# Shaping a minibinder against a Thoeris anti-defense 2-like protein

The starting design is a 63-residue minibinder that rests a helix and a strand against its target, a Thoeris anti-defense 2-like domain-containing protein. All structures and binding outcomes here are computed predictions, not measurements.

Target sequence: MSKQFFIGLKMVIADAMTRGDYNEYRGWELPDNEIHLANEPGYLVEYVDTEDQNHPNHGGYISWSPATVFNDAYKSSGEMSFGMAIAAARAGFKISRSGWNGAGMFAYIVPANSYPAQTATIASSFADDMVPYKEYWALYTGDKEVATWAPSGSDSLANDWRIHES

Starting binder: SLPGWTPLGLDSLRQALRISRRLRANGIEHMLSPAPPVDGRMRFQVDVLDRDAALVRRFIAER

Predicted complex (target, then binder):
């Protein structure tokens, strides 16, 4: 077995930048056979999950990506799939949809943890009355209350997910 | 910020994601938010519950 299929999601920092401008930023000249590509649209992409630094102005590794390649792989806030929104929520971001009607509504993940039993119904079911909870979705409902949340089918298939900003 | 939550300042996405990983590993609730850029560089804020703030500040400072 020599090859396997993989799917991944990354969070990156990126700045719109032509191929020529990126090469100038790196102190590089385009090869003679690529000078006509100097105005090709793209992005300076910084990968933040590595210790490999290749430019002093960036804590991570930087590269350049053509816009068509970048736009296929990455979406900005307001254009994310649910899978991308979940990745953001796992990092601790608040998420919401542009299409939600409730102003100020957002979902977030509460991490796994143990808490004292809050009701007599469950108190005797666990050692020391400490209830171990798995992680779960929470929804801030805009009426200043929090509820547990189960994404709808339409939420799961939406592509208007965004990082919620307070 | 939300009532009952304390903002902790973080500069970069890299730092925010590193601390978020540590907080999740220790079961500490937190939120991340984008903040206005400074000198064209993106900034991110971590919020924690008030009761956890002193512990988390010490945790961050000692790395």
């Amino acid at each position: 077995m020599s090859k396997q299929f993989f799917i991944g999601l990354k969070m990156v920092i990126a700045d719109a930048m032509t191929r020529g401008d990126y090469n100038e930023y790196r102190g590089w000249e385009l090869p003679d056979n690529e000078i006509h590509l100097a105005n090709e649209p793209g992005y300076l992409v910084e990968y933040v999950d590595t210790e490999d630094q290749n430019h002093p102005n960036h804590g991570g590794y930087i590269s350049w990506s053509p816009a068509t390649v970048f736009n296929d792989a990455y979406k900005s806030s307001g254009e994310m799939s649910f899978g991308m929104a979940i990745a953001a929520a796992r990092a601790g971001f608040k998420i919401s949809r542009s299409g939600w009607n409730g102003a100020g509504m957002f979902a977030y993940i509460v991490p796994a943890n143990s808490y004292p039993a809050q009701t007599a119904t469950i108190a005797s079911s666990f050692a020391d009355d400490m209830v171990p909870y798995k992680e779960y979705w929470a929804l801030y409902t805009g009426d200043k209350e929090v509820a547990t949340w189960a994404p709808s089918g339409s939420d799961s298939l939406a592509n208007d997910w965004r990082i919620h900003e307070s | 910020s939300l009532p009952g939550w304390t903002p902790l300042g973080l500069d970069s996405l890299r730092q925010a994601l590193r601390i978020s990983r540590r907080l999740r590993a220790n079961g500490i609730e937190h939120m991340l938010s984008p903040a206005p850029p400074v000198d064209g560089r993106m900034r991110f804020q971590v919020d924690v519950l008030d009761r956890d703030a002193a512990l988390v500040r010490r945790f961050i400072a000692e790395r």

On the binder's first helix, Leu13 and Leu17 meet a hydrophobic patch around target Met11, while Arg14 pairs with target Glu51. On its second strand, Leu32 hydrogen-bonds backbone to backbone with target Gly92. Each step edits the parent, meaning the best binder so far.

## 1. L17T+L32T+F44L

Binder Leu17 touches target Met11, Leu32 covers target Ala91 to Phe93, and Phe44 meets target Ile13 and Phe93. With these edits, the binder is predicted to bind far less readily. No reliable pose emerges, perhaps because too much hydrophobic surface disappears at once.

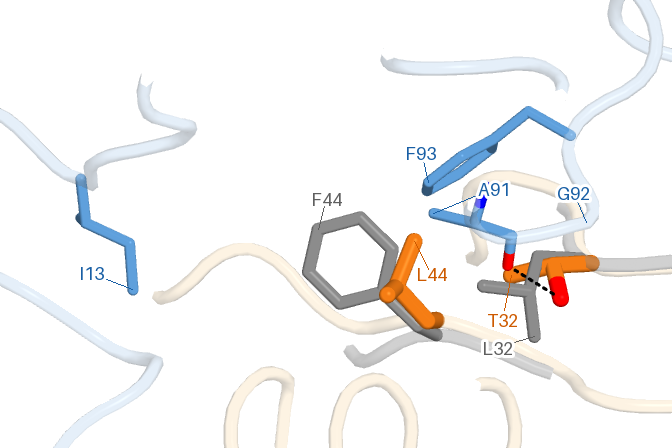
L32T+F44L near target Ile13, Ala91, Gly92 and Phe93, with old side chains gray, new ones orange and target residues blue. Dashes in these pictures mark polar contacts in a single prediction; the text counts only contacts that most of the models share.

## 2. L13E+G27W+M31H

Binder Leu13 lies against target Met11, Ile13 and Val48, Gly27's backbone bonds to target Asn113, and Met31 touches target Lys94. If you make these edits, predicted binding drops sharply. The binder's placement becomes uncertain. Burying a charge at position 13 is one plausible cause.

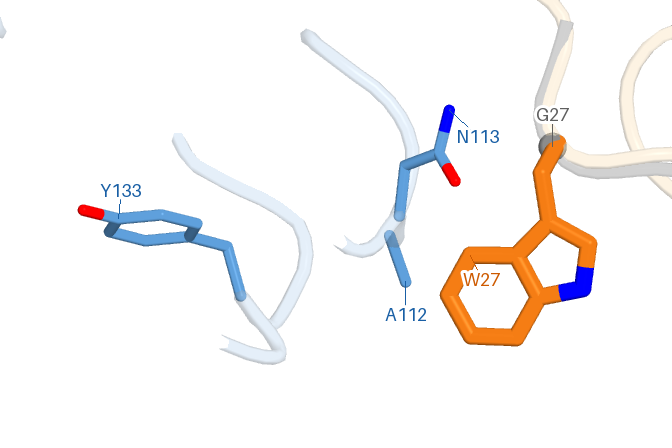
G27W overlaid on the parent's pose, near target Ala112, Asn113 and Tyr133.

## 3. L17R+P34N

Binder Leu17 touches target Met11, and Pro34 rests on target Phe93, Ile163 and Glu165. Carrying both edits, the binder is predicted to bind better and becomes the parent.

Binder Arg17 forms a salt bridge with target Asp49, and Asn34's backbone bonds to target Ser166. Arginine probably suits this spot because it can reach a charge beside the hydrophobic patch, though either edit could contribute.

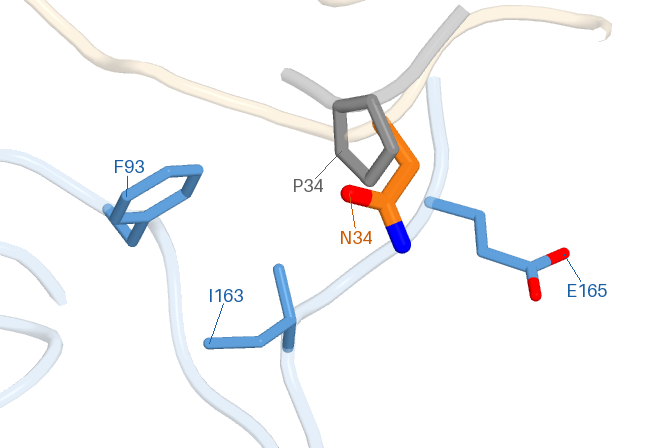
P34N beside target Phe93, Ile163 and Glu165.

## 4. R17N+R21G

Binder Arg17 and Arg21 both pair with target Asp49. This variant's predicted affinity sinks below the parent's. Binder Asn17 only grazes the target, and Gly21 makes no lasting contact. Lost charge pairing is a likely reason, and glycine may also loosen the helix.

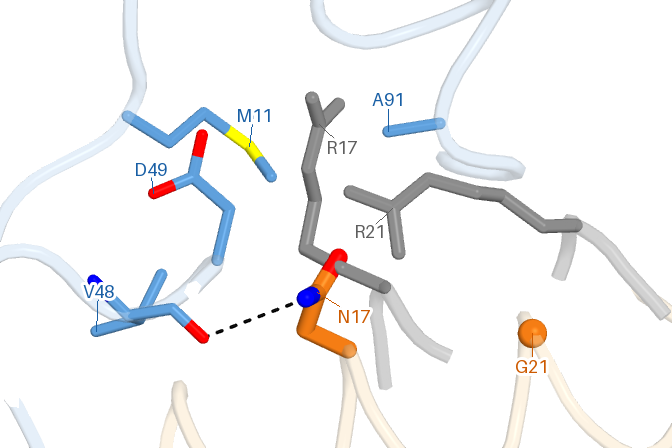
R17N+R21G near target Met11, Val48, Asp49 and Ala91.

## 5. S20D+E29Y+A35E

Binder Ser20 bonds to target Ala91's backbone, Glu29 contacts target Tyr108 and Val110, and Ala35 brushes target Ser166. So edited, the binder is expected to bind more readily, and it becomes the parent.

Binder Asp20 rests against target Ala91, Tyr29 hydrogen-bonds to target Asn113 and Tyr115, and Glu35 remains peripheral. The tyrosine's contacts are conspicuous, but that does not show that they cause the gain.

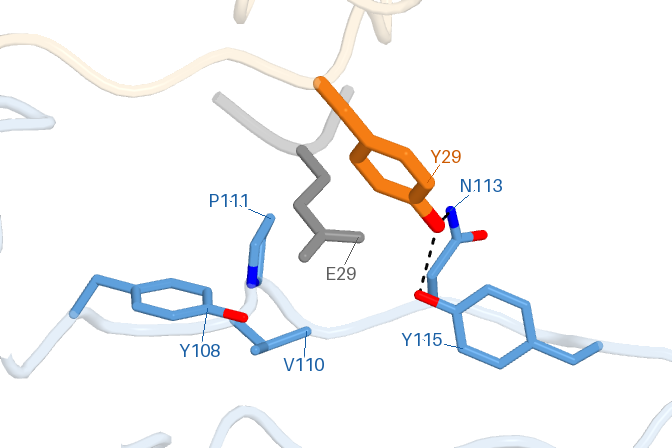
E29Y among target Tyr108, Val110, Asn113 and Tyr115.

## 6. L2I+L13Y+S33A

Binder Leu2 touches target Tyr140, Leu13 occupies the hydrophobic patch, and Ser33 makes only glancing contacts. Make these edits and computed binding falls steeply. There is no dependable pose to inspect, but tyrosine may be too bulky for position 13.

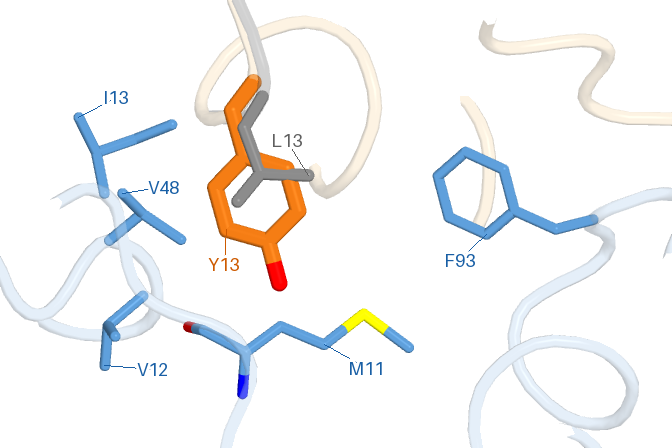
L13Y overlaid on the parent's pose, near target Met11, Ile13, Val48 and Phe93.

## 7. L2R+Y29E+M31F

Binder Leu2 meets target Tyr140, Tyr29 bonds to target Asn113 and Tyr115, and Met31 lies against target Lys94 and Tyr108. With these replacements, the binder is modelled to bind far worse than the parent.

Binder Arg2 and Glu29 hold no stable contacts, while Phe31 keeps only target Tyr108. Binder Arg18 also loses its salt bridge to target Glu51. These losses may add up.

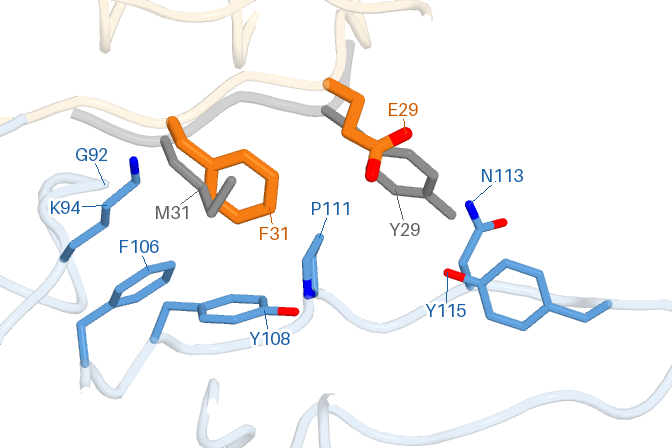
Y29E+M31F near target Lys94, Tyr108, Asn113 and Tyr115.

## 8. L13W+E35R

Binder Leu13 contacts target Met11, Val12, Ile13 and Val48, while Glu35 skims target Ser166. The variant's expected affinity falls far below the parent's.

Binder Trp13 reaches target Phe93 and Ile163, and Arg35 stays marginal, but the unedited Tyr29 loses its contacts. The large ring may shift the binder, gaining local contact at a cost elsewhere.

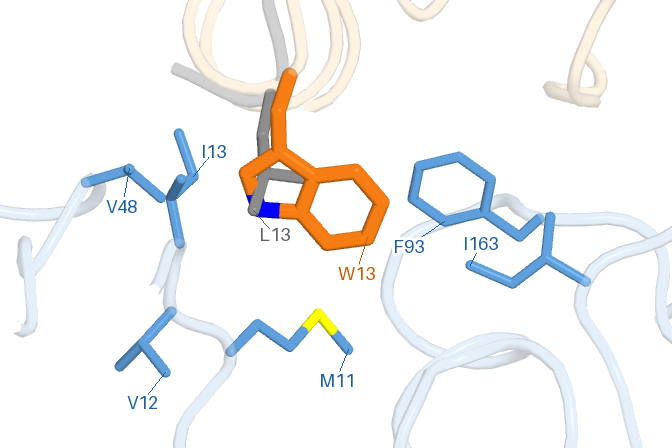
L13W among target Met11, Ile13, Val48, Phe93 and Ile163.

## 9. A16P+Y29F+L32S

Binder Ala16 grazes target Phe93, Tyr29 bonds to target Asn113 and Tyr115, and Leu32 pairs with the backbone of target Gly92 and Lys94. The edited binder is predicted to bind much less readily and has no settled pose. Proline may disrupt the helix, and serine probably cannot cover target Phe93 as leucine does.

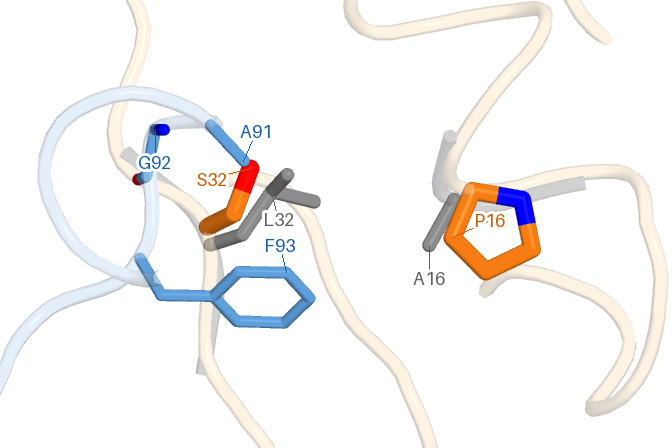
A16P+L32S overlaid on the parent's pose, near target Ala91, Gly92 and Phe93.

## 10. R24Q+Y29E

Binder Arg24 bonds to target Arg90's backbone, and Tyr29 to target Asn113 and Tyr115. If you make both edits, predicted binding stays about level, and the parent is retained.

Binder Gln24 preserves the backbone bond, whereas Glu29 has no persistent partner. This suggests that the tyrosine's contacts are dispensable.

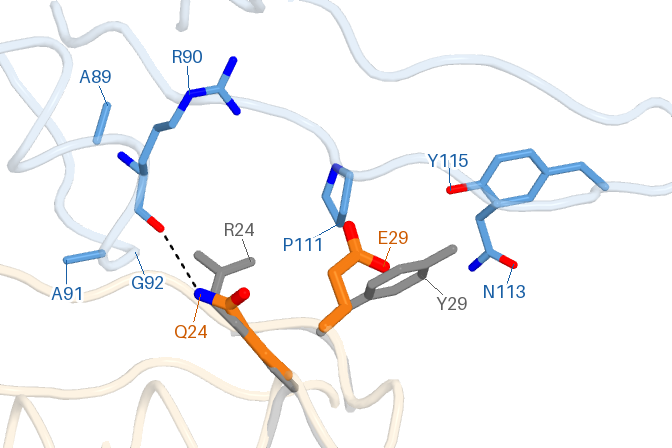
R24Q+Y29E near target Arg90, Asn113 and Tyr115.

## 11. N26R+Y29E+N34P

Binder Asn26 has no regular contact, Tyr29 engages target Asn113 and Tyr115, and Asn34's backbone bonds to target His164 and Ser166. Carrying these edits, the binder is computed to bind better and becomes the parent.

Binder Arg26 brushes target Asn113, Glu29 now bonds to target Tyr108, and Pro34 rests on target Ile163 and Glu165. Binder Gly27 also gains a backbone bond to target Asn113, and Leu13 reaches target Phe93. Two edits restore starting residues, and the benefit may come from better overall seating.

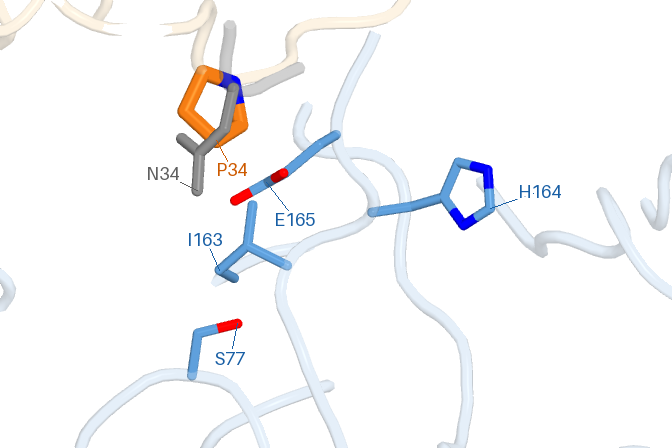
N34P beside target Ile163, His164 and Glu165.

## 12. R17L+D20S+R26N

Binder Arg17 contacts target Met11 and Asp49, Asp20 touches target Ala91, and Arg26 skims target Asn113. The variant's modelled affinity sinks far below the parent's.

Binder Leu17 keeps target Met11 but lacks the salt bridge, a likely cost. Binder Ser20 bonds to target Ala91, and Asn26 disengages. This is the starting design plus A35E, so that edit alone seems insufficient to explain the gains.

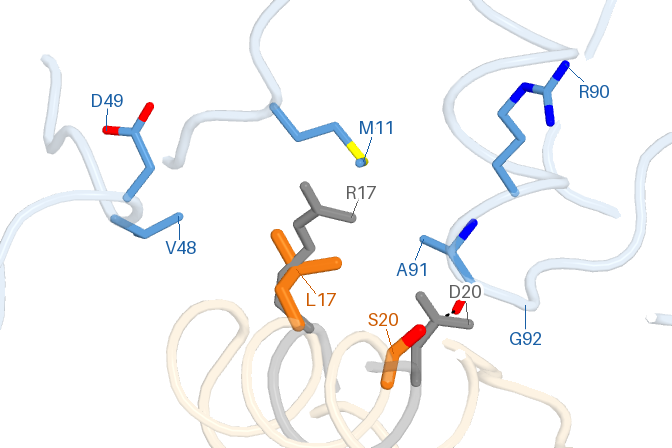
R17L+D20S near target Met11, Asp49 and Ala91.

## 13. R26E+G27P+F44I

Binder Arg26 lies near target Asn113, Gly27's backbone bonds to it, and Phe44 meets target Phe93. With these edits, the binder is expected to bind less readily.

Binder Glu26 loses contact, Pro27 touches target Asn113 without the hydrogen bond, and Ile44 still meets target Phe93. Proline's rigid backbone may suit this loop poorly.

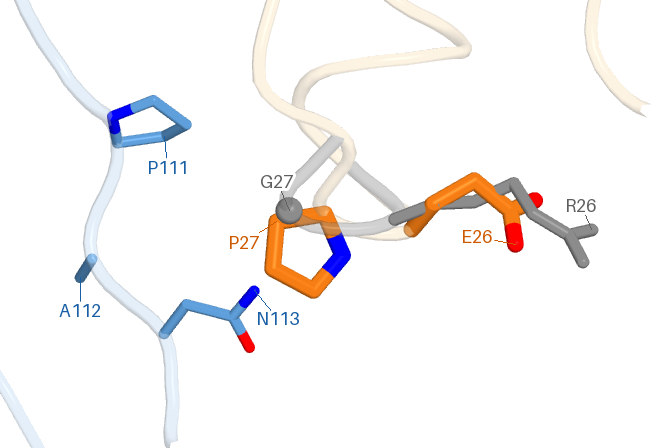
R26E+G27P beside target Pro111, Ala112 and Asn113.

## 14. R14F+H30I+P34H

Binder Arg14 bonds to the backbone of target Val48 and Thr50, His30 makes light contacts, and Pro34 meets target Ile163 and Glu165. Make these edits and predicted binding goes far down. No trustworthy pose results. Phenylalanine cannot supply arginine's side-chain hydrogen bonds, which may be part of the reason.

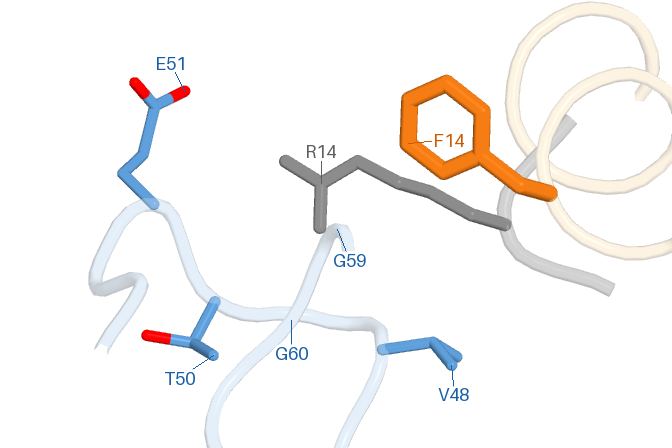
R14F overlaid on the parent's pose, near target Val48, Thr50 and Glu51.

## 15. D20A+R26N+M42P

Binder Asp20 touches target Ala91, Arg26 brushes target Asn113, and Met42 covers target Ile13. Carrying these edits, the binder is predicted to bind much worse.

Binder Ala20 scarcely reaches the target, Asn26 disengages, and Pro42 retains its contact. Binder Arg24 gains a salt bridge to target Glu135 but sits close to target Arg90. Binder Asp20 may have been offsetting those neighbouring positive charges.

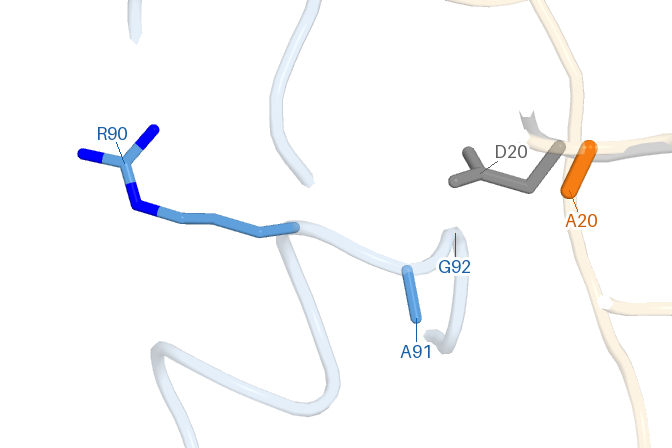
D20A beside target Arg90, Ala91 and Gly92.

## 16. R17Q+M31L+L32F

Binder Arg17 pairs with target Asp49, Met31 contacts target Lys94, Phe106 and Tyr108, and Leu32 bonds to target Gly92 and Lys94. The variant's computed affinity drops far below the parent's.

Binder Leu31 keeps the same neighbours, but Gln17 loses the salt bridge and Phe32 loses the backbone bond to target Lys94. Both losses plausibly matter.

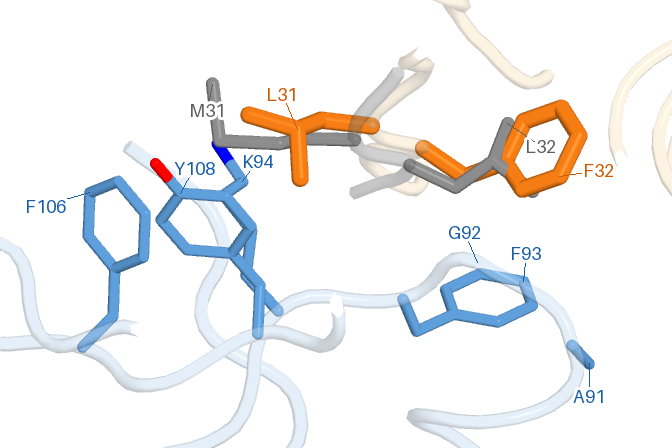
M31L+L32F near target Gly92, Phe93, Lys94, Phe106 and Tyr108.

## What this target wants

The best design comes from step 11. It differs from the start by L17R+S20D+N26R+A35E and is predicted to bind far better.

Final binder: SLPGWTPLGLDSLRQARRIDRRLRARGIEHMLSPEPPVDGRMRFQVDVLDRDAALVRRFIAER

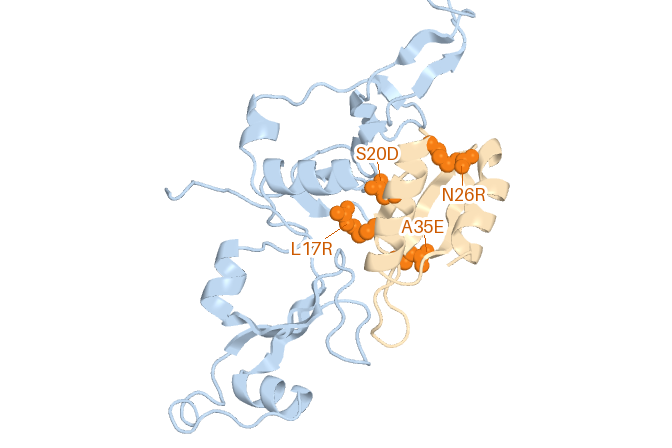
The final complex, with the target pale blue, the binder pale orange and side chains that differ from the start as orange spheres.

Because edits always come in groups, preferences at single positions are inferences. The predictions favor a hydrophobic centre, with binder Leu13 on target Met11, Ile13 and Val48, binder Leu32 and Phe44 on target Phe93, and binder Met31 against target Tyr108. Leucine at binder position 32 also supports backbone pairing with target Gly92 and Lys94.

Around that centre, they favor long, positive side chains: binder Arg17 and Arg21 for target Asp49, and Arg14 for the nearby target backbone. Binder Asp20 and Arg26 accompany gains, though their contacts explain little, and flexible Gly27 appears to suit its loop. Binder positions 24, 29 and 34 seem more permissive.

The predictions disfavor variants with a charge or aromatic ring at binder position 13, polar or bulkier residues at 32, proline at 16, 27 or 42, or loss of the arginines facing target Asp49.